Q: The target is the flagellar basal-body rod protein FlgC from Acidithiobacillus: MRVCAMSIINALSVTGAAMSAQNARLGAVVSNLANANSVTSSTGTPYKAREVVFEAVPDGTASGGIPLESVRVAGVVQSQAPSPLLYEPGNPLANKAGYVRGSNVNPIESMVDMLSASRAYQDDVTAANVLKTIAIKTLSL

The starting binder is a nanobody: QVQLVESGGGLVQAGGSLRLSCAASGSISSAYAMGWYRQAPGKQRELVAAILSDGETYYADSVKGRFTLSRDNAKNTVYLQMNSLKPEDTAVYYCNVRTRRDYWGQGTQVTVSS

Co-folded model of the target and the binder:
């Protein structure tokens, strides 16, 4: 009976889903950081931070010691946080009072998201390589 | 799966202090980030403080110098010491633990009266 091989395949699927979810988060964070200092006119539409929405996906297969709950990206939405007015009277986009509108990206929160997601992704890659090695040996190659 | 239990919220006068605790059940030894978010009525949830797996801490500018985040790994517990509280600190405070996915507590109310 090859129950261990099926458990390893399920663990690789969960690990792969986690890696895909972390890549989506990293993409959104990189876009947010790249646009954090962007401005528009006071009546324009500024850059809005991207937020990845995750949902749990039940894994119907029982497995010893490996998390059974998978994750997937449900979508990417814009943050509803208010965009600030910034005093930049020399900016060509400034209104008569000297204001432009900036992005609603929170740089500190974005940095925490980037660093934690990057480390999670690296660990998932490492785990996937170990699981791949075990799966190859189980197939007696 | 991780379950989070927050405690330590309550009503306090401006200038006072509170200490929030977040006890985690289950394995968090691989957590990549732990910390606190808050949400005031009518506002979006915002980061208050986070500690990463390497021990580095990050604070929102509005709380720097007043709040201190710490972690007790033996107890799987994250603490937020909140000093010099202001009425604008009034919010529901949520513990967050990030592993492969995000885990959130149910929140604890902090109310700072003027």
């Amino acid at each position: 009976m090859r129950v261990c091989a099926m458990s390893i395949i399920n663990a690789l699927s969960v690990t792969g889903a986690a890696m895909s979810a972390q890549n989506a988060r990293l993409g959104a964070v990189v876009s947010n950081l790249a646009n954090a200092n962007s401005v528009t006119s006071s009546t324009g539409t500024p850059y809005k931070a991207r937020e990845v929405v995750f949902e749990a996906v039940p894994d119907g297969t029982a497995s010893g010691g490996i998390p059974l709950e998978s994750v997937r990206v449900a979508g990417v939405v814009q943050s509803q946080a208010p965009s600030p007015l910034l005093y930049e009277p020399g900016n060509p986009l400034a209104n008569k009072a000297g204001y432009v509108r900036g992005s609603n990206v929170n740089p500190i929160e974005s940095m925490v998201d980037m660093l934690s997601a990057s480390r999670a992704y690296q660990d998932d890659v490492t785990a996937a390589n170990v699981l791949k090695t075990i799966a190859i040996k189980t197939l007696s190659l | 799966q991780v379950q989070l239990v927050e405690s330590g919220g309550g009503l306090v006068q401006a200038g006072g202090s509170l200490r929030l605790s977040c006890a985690a059940s289950g394995s968090i030894s691989s957590a990549y980030a732990m910390g606190w978010y808050r949400q005031a009525p009518g506002k979006q949830r915002e980061l208050v403080a986070a500690i990463l797996s390497d021990g580095e801490t990050y604070y929102a500018d509005s709380v720097k110098g007043r709040f201190t985040l710490s972690r007790d790994n033996a107890k799987n517990t994250v603490y937020l010491q909140m000093n010099s509280l202001k009425p604008e600190d009034t919010a529901v405070y949520y513990c967050n633990v990030r592993t492969r996915r995000d885990y959130w507590g149910q929140g604890t109310q902090v109310t700072v009266s003027s």

Where do they meet?

A: The structures and the effect of every swap are inferred from computational predictions, not measured. With each chain numbered sequentially, the nanobody's CDR1, CDR2 and part of its framework lie along a helical stretch of the target from Ile108 to Asp124. CDR3 touches that stretch too, and reaches target Ala18, Gln22, Arg25 and Glu69.

Q: What does Thr99Ser do in the binder's CDR3?

A: It is predicted to diminish binding. Thr99 has no consistent contact with the target, and serine, a methyl group smaller, only grazes target Gln22. These contacts don't explain the loss. The starting design remains the current lead.

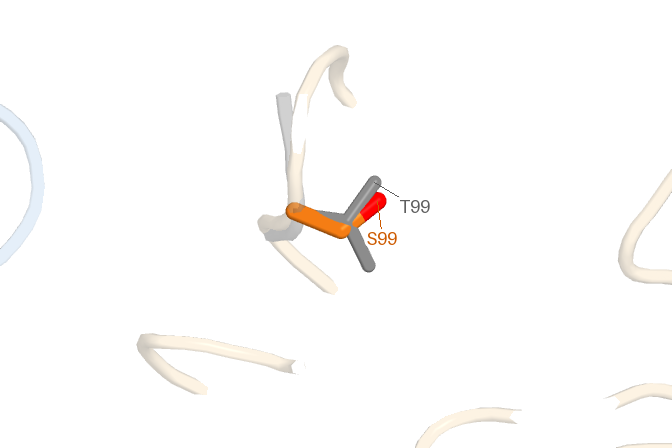
Thr99Ser, with the old side chain gray and the new one orange; target residues, blue in other close-ups, are too distant to appear. Each close-up shows one of several predicted models, with close polar atoms joined by dashes; the text counts only contacts that most of the models share.

Q: What about Arg98Glu, next door?

A: That swap is expected to hurt badly. Arg98 forms a salt bridge with target Asp113 and a hydrogen bond to target Ser116, despite lying near the target's positive Arg25. With glutamate, no reliable binding arrangement emerges, plausibly because attraction to Asp113 becomes repulsion.

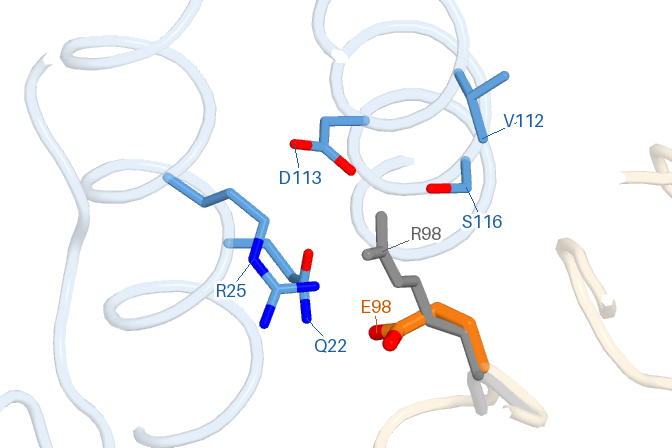
Arg98Glu overlaid on the earlier pose, with target Arg25, Asp113 and Ser116.

Q: And Tyr32Ile in CDR1 with Asp102Glu in CDR3?

A: The pair is predicted to be strongly deleterious. Tyr32 rests against target Ser116, Arg119, Ala120 and Asp123, hydrogen bonding to the last, while Asp102 pairs with target Arg25. Isoleucine cannot make that hydrogen bond, and glutamate holds its charge farther out. The design's placement is uncertain, and neither swap can be blamed alone.

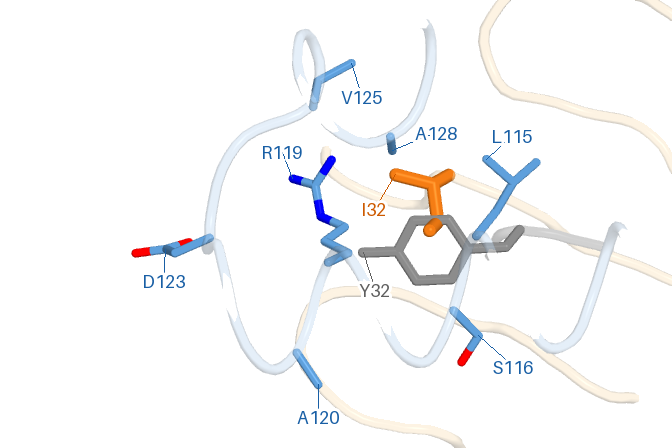
Tyr32Ile beside target Ser116, Arg119, Ala120 and Asp123.

Q: How do Leu52Phe and Tyr58Ile fare in CDR2?

A: Together they are predicted to diminish binding sharply, so the starting design stays. Leu52 sits against target Leu115, and Tyr58 covers target Met111 and Val112. Both replacements are hydrophobic, yet the design finds no convincing fit, suggesting that shape also matters on this nonpolar patch.

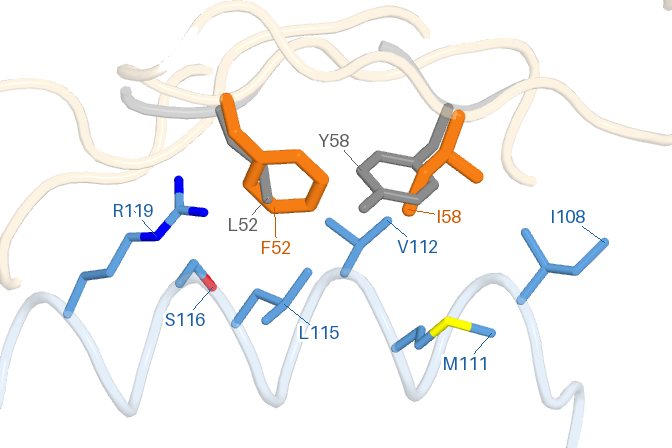
Leu52Phe and Tyr58Ile with target Met111, Val112, Leu115 and Arg119.

Q: What happens with Ser29Arg and Tyr32Val, both in CDR1?

A: This design is predicted to boost binding and becomes the current lead. Neither serine nor arginine at position 29 holds a lasting contact here. Val32 still nestles against target Ser116, Arg119 and Ala120 but gives up Asp123. Elsewhere, binder Tyr103 gains contact with target Glu69, while binder Ser53 and Asp54 let go of target Arg119. The smaller valine may let the nanobody settle differently, though the two swaps' contributions cannot be separated.

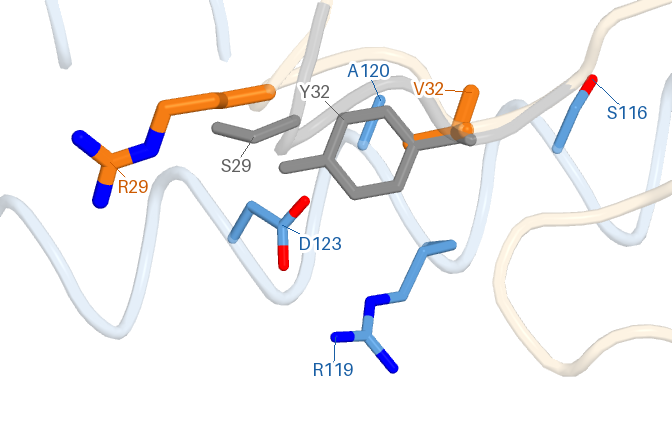
Ser29Arg and Tyr32Val with target Ser116, Arg119, Ala120 and Asp123.

Q: On that lead, what do Arg98Asn and Thr99Ser do?

A: They are expected to hurt severely. In the current lead, Arg98 bonds to target Asp113 and Ser116, and Thr99 now hydrogen bonds to target Glu69. The variant cannot be placed reliably. Short, neutral asparagine cannot replace the salt bridge, which would fit the Arg98Glu result, but serine may contribute too.

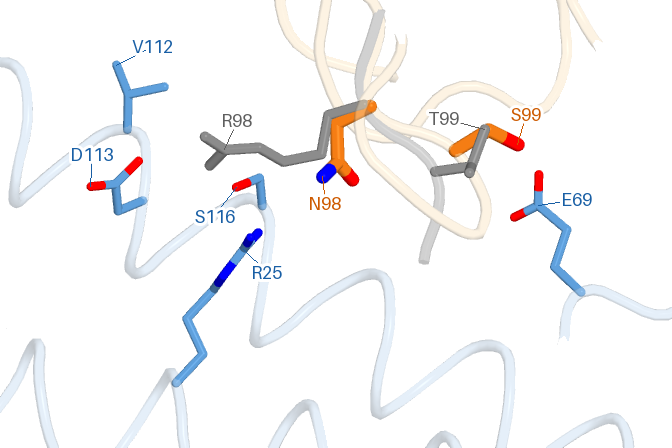
Arg98Asn and Thr99Ser overlaid on the earlier pose, with target Arg25, Glu69, Asp113 and Ser116.

Q: What if Thr99Ser comes with Asp102Pro?

A: That combination is predicted to be beneficial, and both swaps join the current lead. Ser99 keeps the hydrogen bond to target Glu69 and adds one from its backbone to target Arg25. Position 102 trades its salt bridge with that arginine for proline packing against target Phe54, a natural partner for a nonpolar ring. Binder Gln1 and Ser27 also gain hydrogen bonds to target Asp59, while binder Arg98 loses its bond to target Ser116. Since serine alone is unfavorable in the starting design, the gain may come from proline or from the changed context.

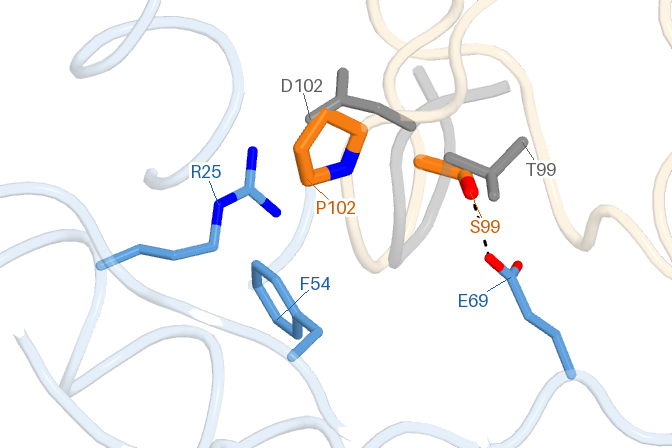
Thr99Ser and Asp102Pro with target Arg25, Phe54 and Glu69.

Q: How does Arg100Tyr compare with that lead?

A: It is predicted to diminish binding greatly. Arg100 lies against target Ala18, Glu69 and Val71, bonds through its backbone to target Gln22 and Arg25, and uses its side chain for a hydrogen bond to the Glu69 backbone and a salt bridge with target Asp124. Tyrosine lacks the charge and flexibility, which may be why no dependable complex emerges.

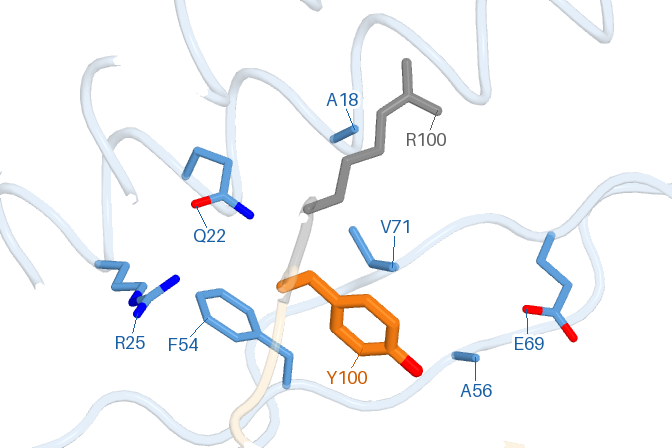
Arg100Tyr among target Ala18, Gln22, Arg25, Glu69 and Val71.

Q: And Ala33Tyr in CDR1 with Arg101Tyr in CDR3?

A: These are expected to hurt a great deal. Ala33 just brushes target Ser116, and Arg101 leans on target Phe54 and Val71. A large ring might crowd the helix at position 33 or fit poorly at 101, but with the binding geometry unresolved, the cause stays open.

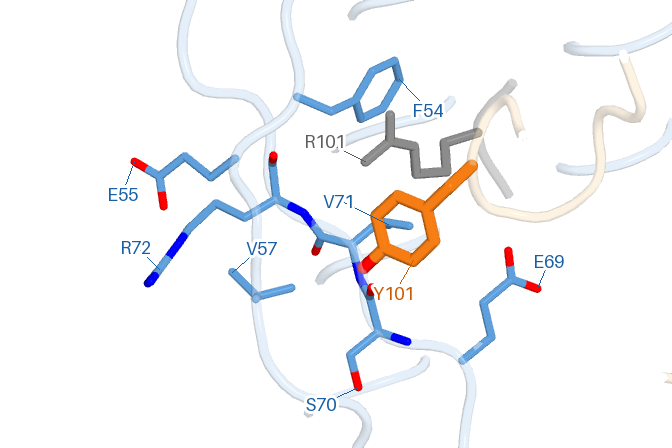
Arg101Tyr overlaid on the earlier pose, with target Phe54, Glu55, Glu69 and Val71.

Q: What about Arg98Tyr with Arg100Phe?

A: This design is predicted to be highly deleterious. In the current lead, these arginines pair with target Asp113 and Asp124, respectively. The aromatic version has no trustworthy placement, probably because uncharged rings cannot supply either salt bridge.

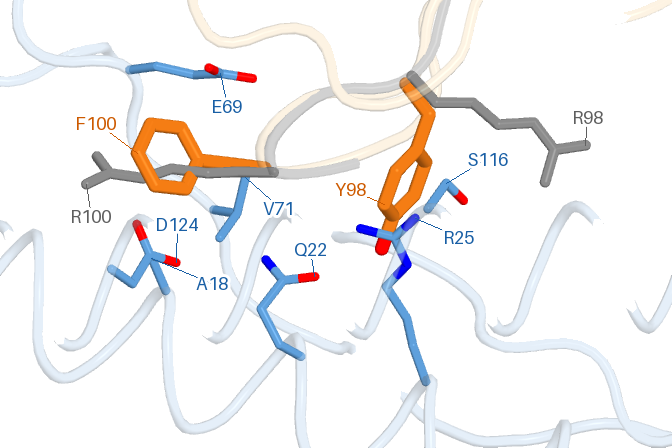
Arg98Tyr and Arg100Phe overlaid on the earlier pose, with target Arg25, Glu69, Ser116 and Asp124.

Q: What does Tyr103Arg do at the end of CDR3?

A: Binding is predicted to diminish steeply. Tyr103 both presses against target Glu69 and hydrogen bonds to it. Arginine looks like a good partner for glutamate, yet the design has no well-defined fit. The ring's shape and its hydroxyl position may matter more than an opposite charge.

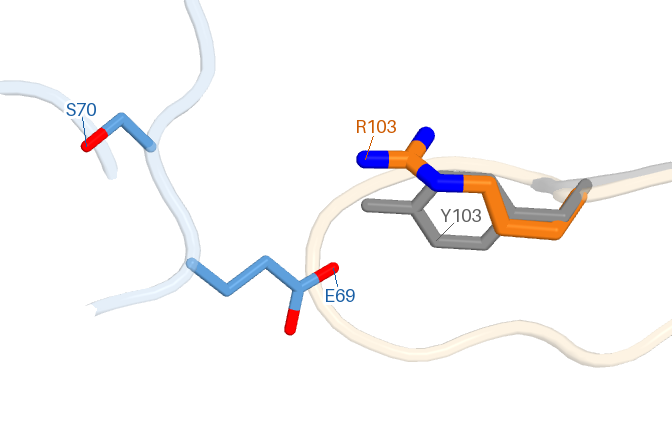
Tyr103Arg overlaid on the earlier pose, with target Glu69 and Ser70.

Q: How about Ser99Arg with Arg101Lys?

A: The two are expected to hurt markedly. Ser99 bonds to target Arg25 and Glu69, and Arg101 covers target Phe54 and Val71; where their replacements would sit is unclear. Arginine may be too bulky at 99, or lysine may pack less well at 101 despite keeping the charge.

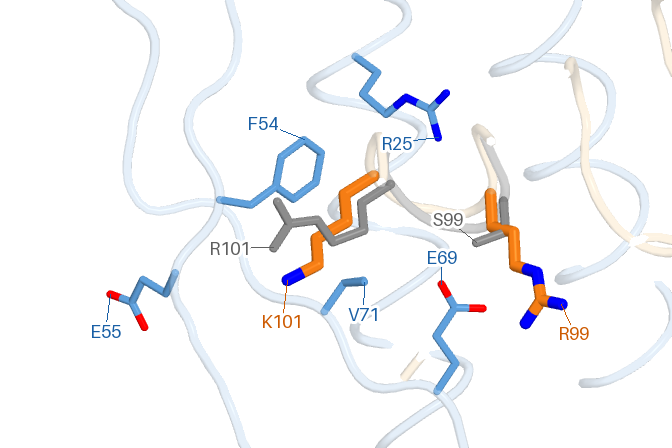
Ser99Arg and Arg101Lys overlaid on the earlier pose, with target Arg25, Phe54, Glu69 and Val71.

Q: And Arg101Leu alone?

A: It is predicted to be very deleterious. Arg101's partners, target Phe54 and Val71, are hydrophobic, but leucine yields no credible complex. Arginine's long reach and flat, charged tip may both count, as neither leucine, lysine nor tyrosine offers that combination.

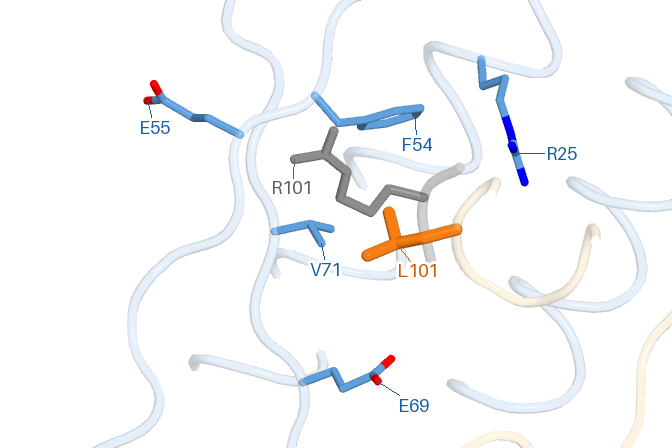
Arg101Leu with target Phe54, Glu55, Glu69 and Val71.

Q: What comes of Pro102Ile?

A: This swap is expected to hurt substantially, leaving the current lead unchanged. Pro102 rests on target Phe54, whereas the isoleucine design cannot be positioned with confidence. Hydrophobicity alone seems insufficient. Proline, and the aspartate of earlier leads, may suit a turn in the loop that branched isoleucine resists.

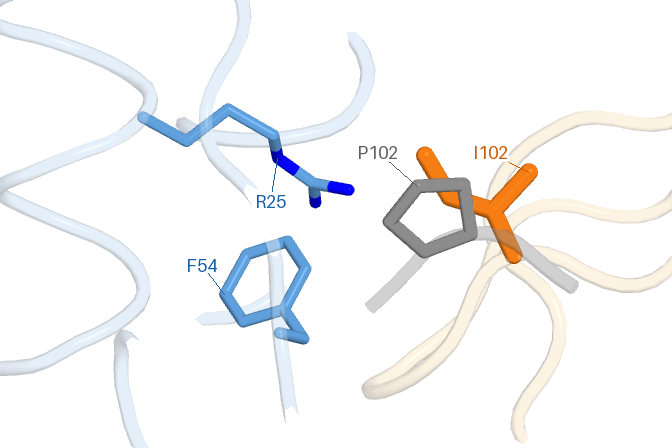
Pro102Ile with target Arg25 and Phe54.

Q: What does Arg29His do in CDR1?

A: It is expected to help, and this design becomes the current lead. In the preceding lead, Arg29 touches target Glu69, bonds to it through its own backbone, and hydrogen bonds to the backbone of target Asp123. Histidine keeps only the Glu69 contacts. Meanwhile, binder Ser30 gains a hydrogen bond to target Asp123, and target Arg119 gains packing from binder Leu52 and a salt bridge from binder Glu56. Binder Ser27 loses its packing against target Asp59. The benefit may therefore be indirect, with a compact side chain letting other residues engage.

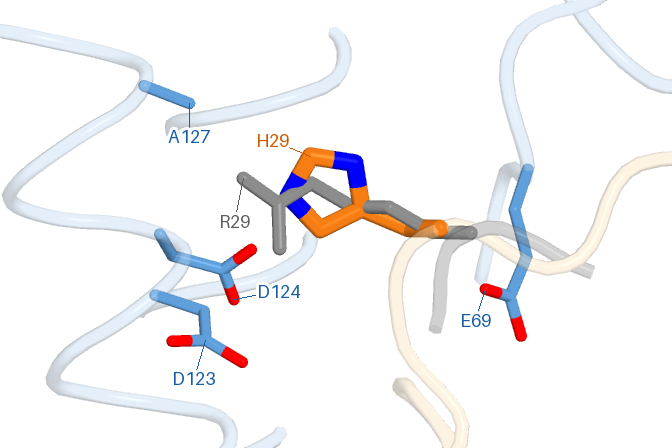
Arg29His with target Glu69, Asp123, Asp124 and Ala127.

Q: Which design is best overall?

A: The one carrying Ser29His, Tyr32Val, Thr99Ser and Asp102Pro, which together are predicted to boost binding greatly over the start, with a confidently modelled interface.

Its sequence is: QVQLVESGGGLVQAGGSLRLSCAASGSIHSAVAMGWYRQAPGKQRELVAAILSDGETYYADSVKGRFTLSRDNAKNTVYLQMNSLKPEDTAVYYCNVRSRRPYWGQGTQVTVSS

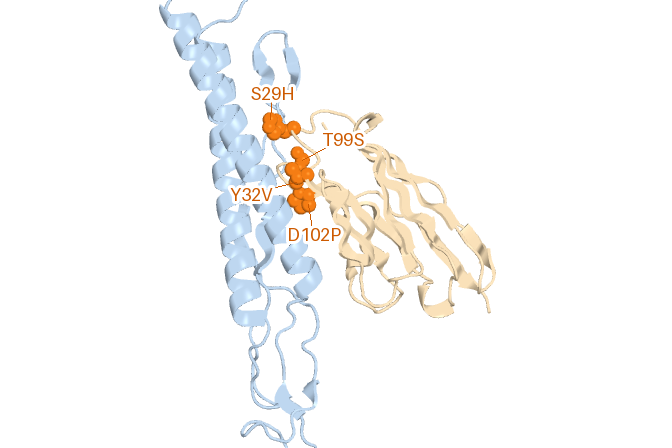
The whole final complex, with the target pale blue, the binder pale orange and side chains that differ from the start as orange spheres.

Q: So what does this target want from a binder?

A: The predictions favor a CDR3 with arginines at 98 and 100 for target Asp113 and Asp124, Arg101 and Pro102 against target Phe54, and hydroxyl groups from Ser99 and Tyr103 for target Glu69. Along the helix, they favor a nonpolar face, with binder Leu47, Ala50, Leu52 and Tyr58 covering target Ile108, Met111, Val112 and Leu115, plus the binder's acidic Asp54 and Glu56 beside target Arg119, though none of these is tested alone. In CDR1, they prefer histidine to arginine at 29 and accommodate a small valine at 32.

They disfavor replacing the CDR3 arginines, putting isoleucine at 102 or arginine at 103, and combining phenylalanine at 52 with isoleucine at 58. Matching a neighbor's charge or hydrophobicity is not enough in these predictions: the side chain apparently needs a suitable length and shape as well.